# A nanobody against an integron cassette protein

The target is an integron cassette protein from bacteria, and the binder is a nanobody.

Target sequence: MKSKKNGKNTLKVEVQNISRHGFWLFVKDKEYFLTFKQFPWFKEAKVSEIQNVQLNHEHHINWPSLDIDLELEALEKPEKYPMFYK

Starting design: QVQLVESGGGLVQAGGSLRLSCTASGYSFEKLPMAWYRQAPGKERELVAAIDPDGGTNYADSVKGRFTISRDNTKNTVSLQMDSLKPEDTAVYYCNALLRDFEKKMLRVFWGQGTQVTVSS

Co-folded model of the target and the binder:
Amino acid sequence: MKSKKNGKNTLKVEVQNISRHGFWLFVKDKEYFLTFKQFPWFKEAKVSEIQNVQLNHEHHINWPSLDIDLELEALEKPEKYPMFYK
Amino acid sequence: QVQLVESGGGLVQAGGSLRLSCTASGYSFEKLPMAWYRQAPGKERELVAAIDPDGGTNYADSVKGRFTISRDNTKNTVSLQMDSLKPEDTAVYYCNALLRDFEKKMLRVFWGQGTQVTVSS
């Protein structure tokens, strides 16, 4: 696990601003909003489980406590993958 | 893992037709959303056509009425029938699959190697 308790993870990944609709994910210097509609696995998860996130090999975002694994490419340009974002 | 192999590209005169094929292996093909993208020199890769597992389709405005995407689940094949071809259709065409596995909580993107389509005036 590369995430730090105090949010010192400037080269990795961090979850912020969890709301009823989703949460913000920071990957290096970019931000993405992940909705519970698109990613229903997070909706009933504990905050601590959602915040327990890591970036593997610059390409995969992994939540070990939830067994979720998302390829970063799929998040960067939602219009590029319209069948996923319906 | 999913492997995608494209075929059917080539050189064709404007107004002609071409049929691209993409064979998928390594996953339950009938559950995969599939798509064709293209990339012309100096341009970004763009969506051409997509087909979901139940047969729903989506087309870029520039190809509607000329291109038809289809799938054959018995052959694990997605095809793009390209009619009334224009020089601006010249590009490398890429097969794409999006693996969205709810049980394994996994999202993956797969690309084929690309096949060249060249439409001469």

Everything said here about structure and binding comes from computed predictions, not from measurements.

## p.Asp101Arg

Let us begin in CDR3, the long third loop of the nanobody. Residue numbers simply count along each chain. The binder's Asp101 only grazes the target's Trp41, and the substitution p.Asp101Arg swaps its negative charge for a positive one on a longer side chain. Should p.Asp101Arg be avoided?

Yes, predicted binding drops, and the starting design remains the best design so far. The model cannot place Arg101 with any confidence, so the contacts explain little. One possible inference is that a second positive charge sits badly beside the binder's own Arg100.

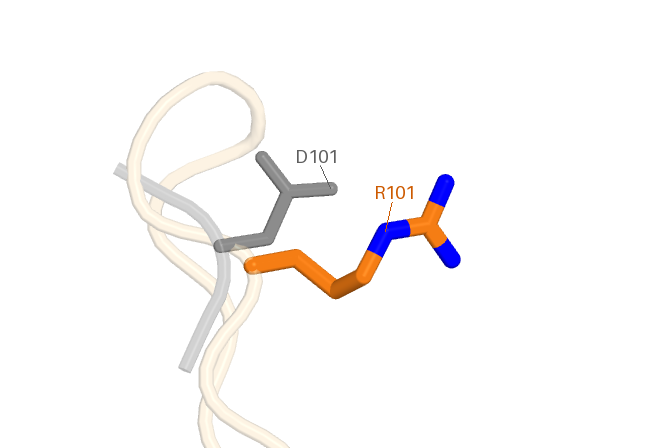
Close-up of p.Asp101Arg, with the old side chain in gray and the new one in orange; target residues would be blue, but none is close enough to be drawn. The close-ups each come from a single predicted structure, whose polar contacts are dashed; a bond that most other predictions lack is treated as absent in the text.

## p.Val109Thr

Further along CDR3, the binder's Val109 makes a hydrogen bond through its backbone to the target's Glu71, while its side chain rests on Ala74 and Tyr81. Threonine is about the same size but carries a hydroxyl. Is the p.Val109Thr variant going to bind the target worse?

No, better, according to the prediction, and this mutant becomes the best design so far. The backbone hydrogen bond to Glu71 stays. The side chain now lies against Glu73 and Ala74, no longer against Tyr81. A likely reason is that threonine, being partly polar, is more at ease than valine beside a charged residue such as Glu73.

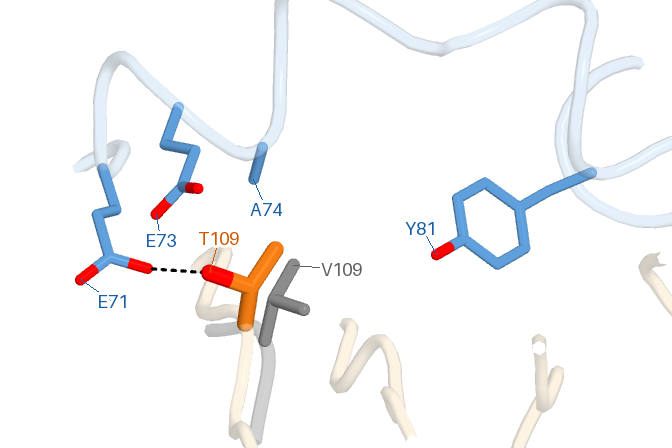
Close-up of p.Val109Thr, with the target's Glu71, Glu73, Ala74 and Tyr81.

## p.Lys105Leu

Now a busy CDR3 residue. The binder's Lys105 lies along the target's Trp41, Asp67 and Ile68. Its side chain hydrogen-bonds to the backbone of Leu66, and its own backbone pairs with that of Asp69. Leucine keeps some of the bulk and none of the charge. I would like to ask, if you don't mind, whether p.Lys105Leu is bad news for the binding of the binder.

It's bad news, the model expects, and the substitution is not kept. Leu105 has only slight contact with Trp41 and Asp67, both hydrogen bonds are gone, and the whole binder shifts in its predicted pose. The probable reason is that leucine's side chain cannot form hydrogen bonds, so it cannot replace the one to Leu66.

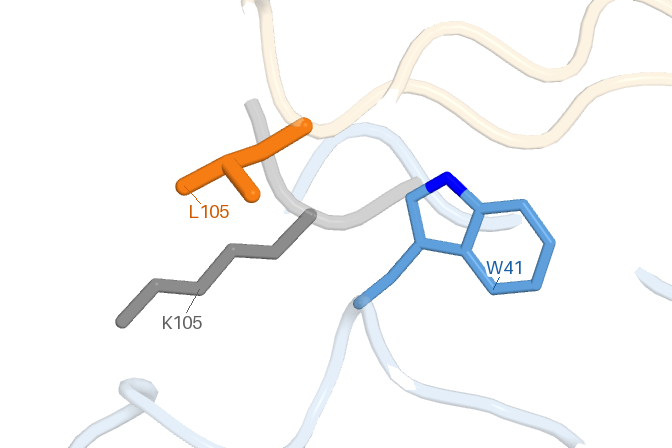
Close-up of p.Lys105Leu, with the old binder laid onto the new pose and the target's Trp41 drawn.

## p.Ala35Val with p.Leu107Ile

Two substitutions come together here. In CDR1, the binder's Ala35 touches the target's Tyr81. In CDR3, Leu107 nestles among Phe39, Leu70, Ala74, Leu75 and Phe84, while its backbone pairs with the backbones of Asp69 and Glu71. Both replacements are greasy, and both branch close to the backbone. Does the double variant weaken or strengthen the association of the binder with the target?

It weakens it, by a large margin in the prediction, so the best design so far is unchanged. Val35 has no lasting contact with the target. Ile107 keeps its backbone pairing but loses Ala74, Leu75 and Phe84, touching Trp41 instead. Perhaps isoleucine's different shape fills the greasy pocket less well, though this mutant cannot say which substitution does the harm.

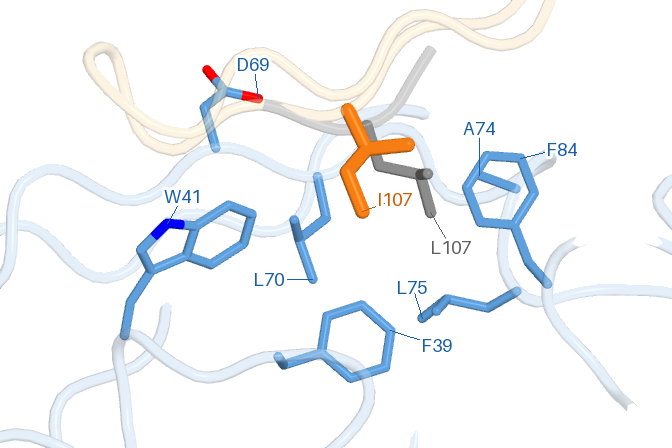
Close-up of p.Leu107Ile, with the target's Phe39, Trp41, Asp69, Leu70, Ala74, Leu75 and Phe84.

## p.Asp52Asn

We move to CDR2, where the binder's Asp52 has only light contact with the target's Pro82 and Met83. Asparagine has nearly the same shape, without the charge. Should p.Asp52Asn be avoided?

No, it is predicted to boost binding, and the mutant becomes the best design so far. Asn52 now sits firmly against Pro82, and nearby the binder's Pro53 reaches Tyr85. The inference is simple: Asp52 had no charged partner on the target, and a neutral side chain is easier to press against proline than a charged one.

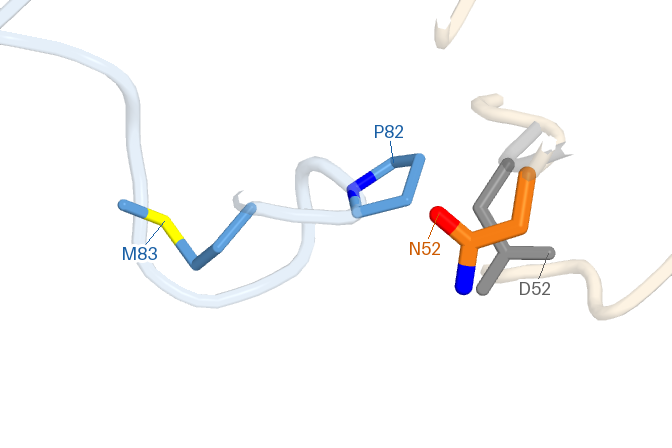
Close-up of p.Asp52Asn, with the target's Pro82 and Met83.

## p.Phe102Tyr

Back in CDR3, the binder's Phe102 lies against the target's Pro40 and Trp41 and hydrogen-bonds to Trp41 through its backbone. Tyrosine is the same ring with a hydroxyl added. Is the p.Phe102Tyr variant going to bind the target worse?

Yes, worse, on the computed ranking, and phenylalanine stays. Yet Tyr102 keeps every one of those contacts and even adds Tyr85. Its own contacts therefore don't explain the result. The cost may lie in burying a polar hydroxyl among largely greasy neighbours, but that is only a guess.

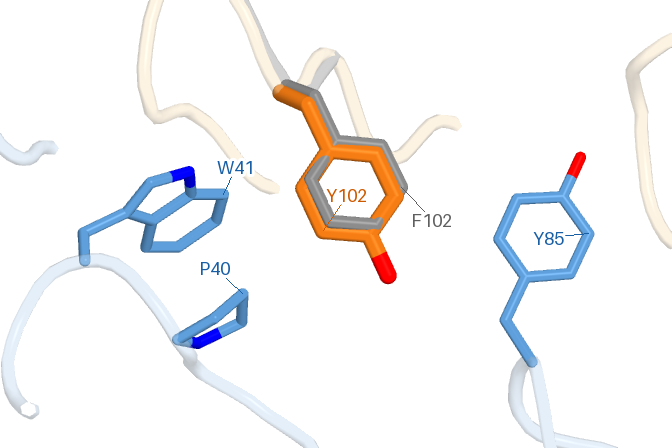
Close-up of p.Phe102Tyr, with the target's Pro40, Trp41 and Tyr85.

## p.Asn58Gln with p.Arg108Tyr

Here CDR2 and CDR3 change at once. The side chain of the binder's Asn58 hydrogen-bonds to the backbone of the target's Lys80 and rests against that residue. The binder's Arg108 touches His60 and Glu71, forms a salt bridge with Asp69, and hydrogen-bonds to Asp69's backbone as well. I would like to ask, if you don't mind, whether this pair is bad news for the binding of the binder.

It's very bad news, if the prediction holds, and neither substitution is carried forward. Gln58 merely brushes Pro82. Tyr108 touches His60 and Asp69 and still hydrogen-bonds to Asp69, but being neutral it cannot form the salt bridge. That loss is a likely cause, though the pair alone cannot separate it from the change at 58.

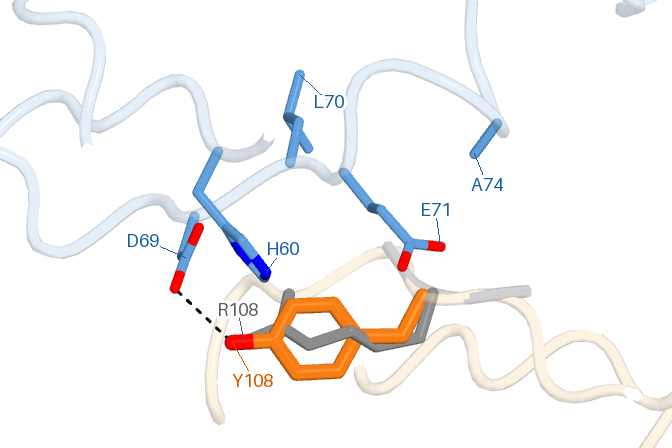
Close-up of p.Arg108Tyr from the double mutant, with the target's His60, Asp69, Leu70, Glu71 and Ala74.

## p.Arg108Tyr

So let us take the second substitution by itself, with Asn58 left in place. Arg108 starts from the same contacts: His60, Glu71 and the doubly held Asp69. Does the p.Arg108Tyr variant weaken or strengthen the association of the binder with the target?

It weakens it, and again the predicted loss is large, so arginine stays. Tyr108 settles exactly as before, with a hydrogen bond to Asp69 and no salt bridge. This substitution alone is thus enough for a large drop. The missing positive charge opposite Asp69 is the probable reason.

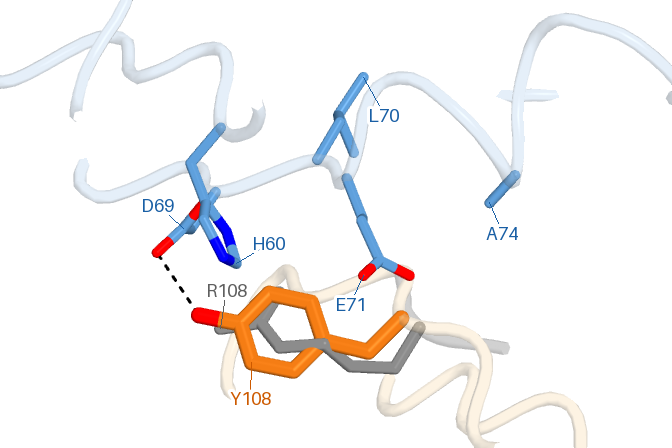
Close-up of p.Arg108Tyr as a single substitution, with the target's His60, Asp69, Leu70, Glu71 and Ala74.

## p.Lys31Phe with p.Thr109Ile

In CDR1, the binder's Lys31 just reaches the target's Tyr85. In CDR3, Thr109 hydrogen-bonds to Glu71 through its backbone and to Lys77 through its side chain, while lying against Glu73, Ala74 and Lys77. Both replacements are greasy. Should this pair be avoided?

Yes, predicted binding drops, and the best design so far keeps both its residues. Phe31 finds no stable contact. Ile109 holds on to the backbone bond and regains Tyr81, but loses the hydrogen bond to Lys77, which a purely greasy side chain cannot make. That may be the reason, though the change at 31 could share the blame.

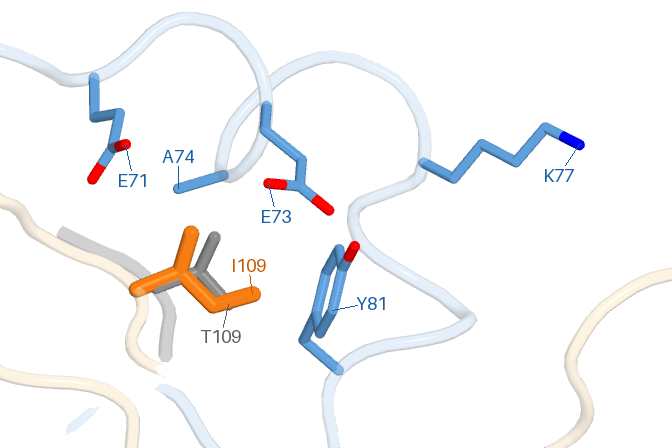
Close-up of p.Thr109Ile, with the target's Glu71, Glu73, Ala74, Lys77 and Tyr81.

## p.Pro53Ser

In CDR2, the binder's Pro53 rests against the target's Tyr85. Serine is smaller and polar. Is the p.Pro53Ser variant going to bind the target worse?

Yes, worse, says the model, and proline remains. Ser53 has no lasting contact with the target, and some neighbouring contacts with Pro78 and Lys80 disappear too. A plausible reading is that serine offers too little greasy surface to hold on to the ring of Tyr85.

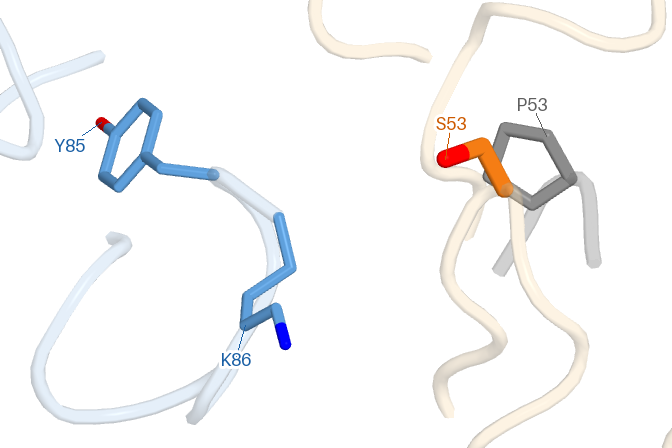
Close-up of p.Pro53Ser, with the target's Tyr85 and Lys86.

## p.Ile51Val with p.Arg100Asp

The binder's Ile51, in CDR2, scarcely meets the target's Pro82. Arg100, in CDR3, does more: it lies against Trp41 and Phe84, and its side chain hydrogen-bonds to the backbone of Gln38. Valine is a small trim, whereas aspartate is shorter and reverses the charge. I would like to ask, if you don't mind, whether this pair is bad news for the binding of the binder.

It's bad news, and the predicted loss is large, so neither substitution is adopted. Val51 makes no lasting contact. Asp100 gives up Trp41, Phe84 and the hydrogen bond, and touches Tyr85 instead. A short, charged side chain is probably a poor match for these aromatic rings, but the two changes were not tested apart.

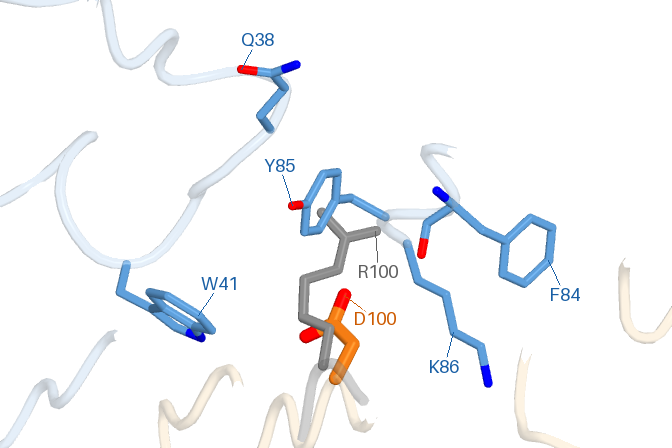
Close-up of p.Arg100Asp, with the target's Gln38, Trp41, Phe84, Tyr85 and Lys86.

## p.Asn96Gln with p.Phe102Val

Two CDR3 positions now change. The binder's Asn96 hydrogen-bonds to the target's Lys77 and Tyr81 and rests on Tyr81. Phe102, as we have seen, covers Pro40 and Trp41 and hydrogen-bonds to Trp41 through its backbone. Does the double variant weaken or strengthen the association of the binder with the target?

It weakens it, the prediction says, and the best design so far stands. Gln96 has no dependable contact, while Val102 keeps only the backbone bond. New polar contacts with Glu71 and Glu73 appear elsewhere without rescuing the mutant. Valine has no ring to lay against Trp41, which may matter, but the loss at 96 may matter just as much.

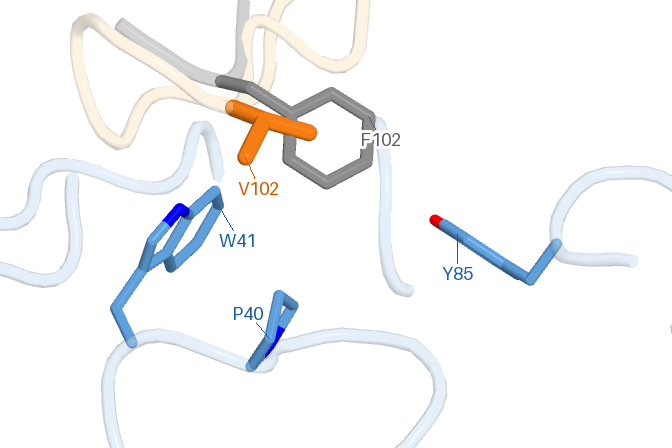
Close-up of p.Phe102Val, with the target's Pro40, Trp41 and Tyr85.

## p.Leu107Phe with p.Arg108Tyr

Two neighbours in CDR3 both become aromatic. The binder's Leu107 sits in its greasy pocket of Phe39, Leu70, Ala74, Leu75 and Phe84, and Arg108 holds Asp69. Should this pair be avoided?

Yes, binding is predicted to drop sharply, and both original residues stay. Neither new side chain can be placed reliably, so there are no new contacts to read. We already know that p.Arg108Tyr alone brings a large predicted loss, so this mutant cannot tell us what Phe107 adds. Its ring may simply be too big for the pocket.

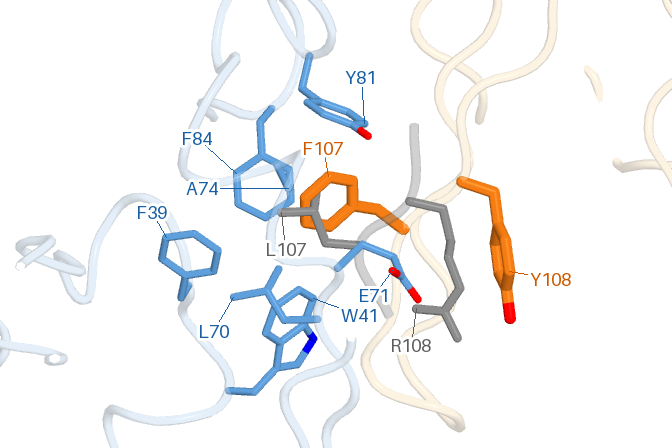
Close-up of p.Leu107Phe and p.Arg108Tyr, with the target's Phe39, Trp41, Leu70, Glu71, Ala74, Tyr81 and Phe84.

## p.Leu107Tyr

What if position 107 alone receives an aromatic ring, with Arg108 untouched? Leu107 has the same greasy neighbours as before, and its backbone pairs with Asp69 and Glu71. Is the p.Leu107Tyr variant going to bind the target worse?

Yes, much worse, in the model's estimate, and leucine is retained. Tyr107 has no reliable position in the predicted complex. The likely reason is size, with the polar hydroxyl as a further burden: tyrosine is bulkier than leucine, and the pocket is lined mostly with greasy side chains.

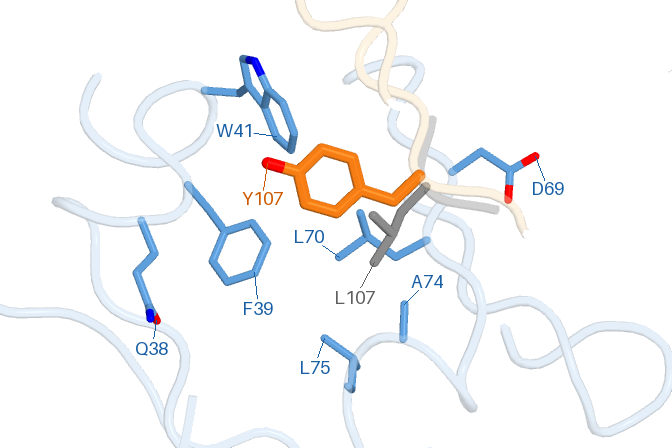
Close-up of p.Leu107Tyr, with the target's Gln38, Phe39, Trp41, Asp69, Leu70, Ala74 and Leu75.

## p.Arg108Ser

We return to the binder's Arg108, with its salt bridge to Asp69 and its contacts with His60 and Glu71. Serine is small and neutral. I would like to ask, if you don't mind, whether p.Arg108Ser is bad news for the binding of the binder.

It's bad news, and the predicted drop is large, so arginine stays once more. Ser108 scarcely meets Glu71 and loses Asp69 altogether. Like tyrosine, serine brings no positive charge to Asp69, which fits the loss seen with both.

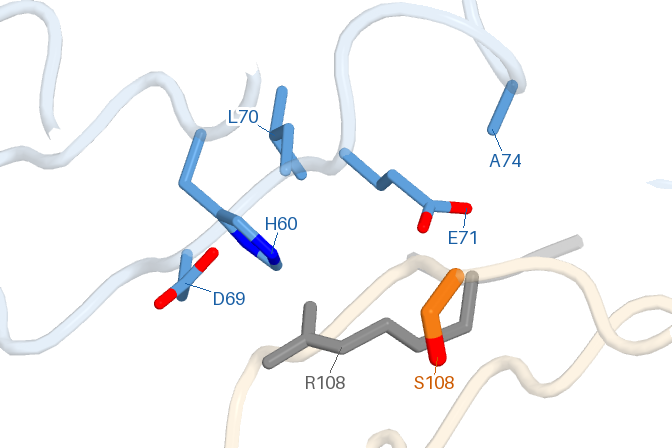
Close-up of p.Arg108Ser, with the target's His60, Asp69, Leu70, Glu71 and Ala74.

## p.Ala50Ile

In CDR2, the small Ala50 of the binder touches the target's Tyr81 and Pro82. Isoleucine offers far more greasy surface. Does the p.Ala50Ile variant weaken or strengthen the association of the binder with the target?

It weakens it, as far as the prediction can tell, and alanine stays. Ile50 touches the same two residues, so its own contacts don't explain the loss. Around it, however, the hydrogen bond from the binder's Asn58 to Lys80 disappears, as does the contact between Pro53 and Tyr85. The extra bulk may be crowding its neighbours.

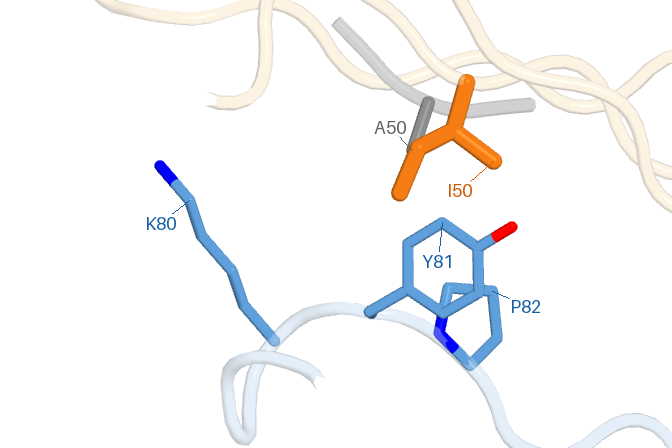
Close-up of p.Ala50Ile, with the target's Lys80, Tyr81 and Pro82.

## p.Ile51Lys

Next door, the binder's Ile51 barely reaches the target's Pro82. Lysine is longer and positively charged. Should p.Ile51Lys be avoided?

Yes, binding is predicted to drop, and isoleucine is kept. Lys51 finds no stable contact, and nothing else at the interface visibly changes. With so little contact to lose, the interface doesn't explain the result. A charge in place of a greasy side chain may disturb the binder itself, but that remains a conjecture.

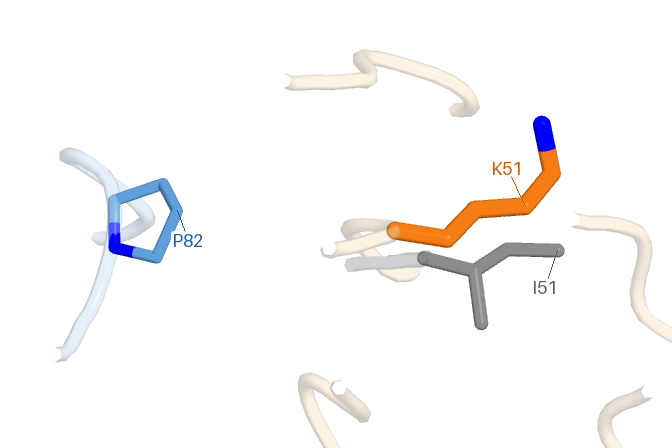
Close-up of p.Ile51Lys, with the target's Pro82.

## p.Tyr59Asp with p.Arg100Leu

The binder's Tyr59, in CDR2, hydrogen-bonds to the target's Lys80 through its backbone. Arg100, in CDR3, lies on Trp41 and Phe84, with its side chain bonded to the backbone of Gln38. One substitution introduces a negative charge, and the other removes a positive one. Is the double variant going to bind the target worse?

No, better, by the model's reckoning, and it becomes the best design so far. Asp59 keeps the backbone bond to Lys80. Leu100 gives up the hydrogen bond to Gln38 but lies on Phe39, Trp41 and Phe84. A greasy side chain plausibly suits these three rings, though the two substitutions share the credit.

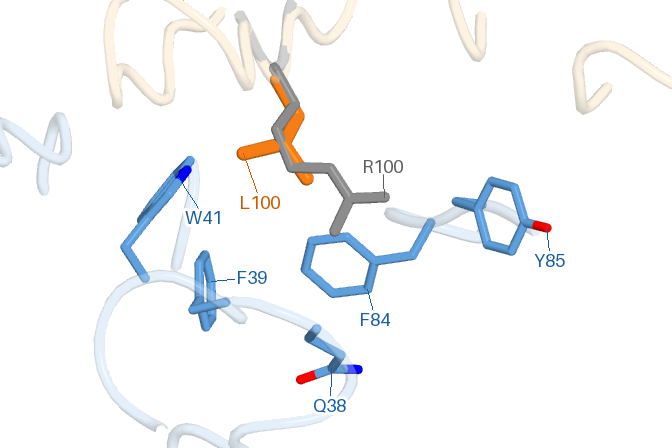
Close-up of p.Arg100Leu, with the target's Gln38, Phe39, Trp41, Phe84 and Tyr85.

## The design that remains

This double mutant is the overall best. It carries p.Asp52Asn, p.Tyr59Asp, p.Arg100Leu and p.Val109Thr, and it is predicted to bind far better than the starting design.

Final design: QVQLVESGGGLVQAGGSLRLSCTASGYSFEKLPMAWYRQAPGKERELVAAINPDGGTNDADSVKGRFTISRDNTKNTVSLQMDSLKPEDTAVYYCNALLLDFEKKMLRTFWGQGTQVTVSS

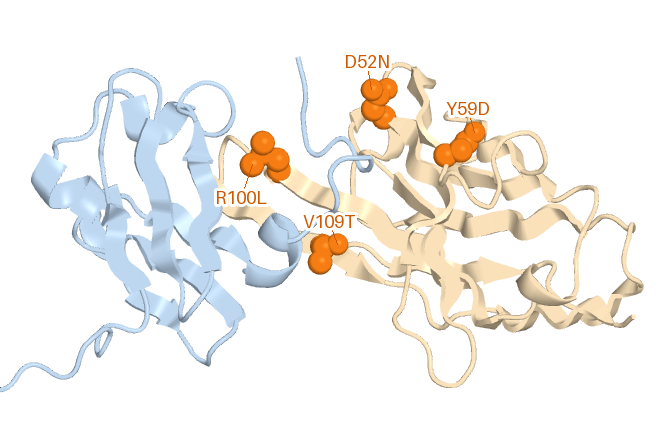
The whole final complex, with the target in pale blue, the binder in pale orange, and the side chains that differ from the start as orange spheres.

## What does this target want from a binder?

Above all, the predictions favor a CDR3 that matches each patch it meets. Position 107 favors leucine, held among Phe39, Leu70, Ala74 and Leu75. Tyrosine alone is predicted to cost a great deal, and isoleucine and phenylalanine fare no better in company. Position 108 favors arginine opposite Asp69, since tyrosine and serine, each tested alone, bring large predicted losses. Position 105 favors lysine, which reaches the backbone of Leu66.

Around Trp41, the predictions favor phenylalanine at 102, without an added hydroxyl. At 100 they lean towards leucine and away from aspartate, though both were tested only alongside other changes. At 109, threonine is favored over valine, and probably over isoleucine, beside Glu73 and Lys77.

CDR2 asks for restraint: a small alanine at 50, a neutral asparagine at 52 against Pro82, and a proline at 53 against Tyr85. Aspartate at 59 belongs to the best design, but its own share is unknown.

What should a designer avoid, then? The predictions advise against oversized rings in the leucine pocket, against losing the positive charge that faces Asp69, and against placing charges where the target offers only greasy or aromatic surface. They also carry a caution: p.Phe102Tyr and p.Ala50Ile keep their own contacts and still rank worse, so a list of contacts never tells the whole story.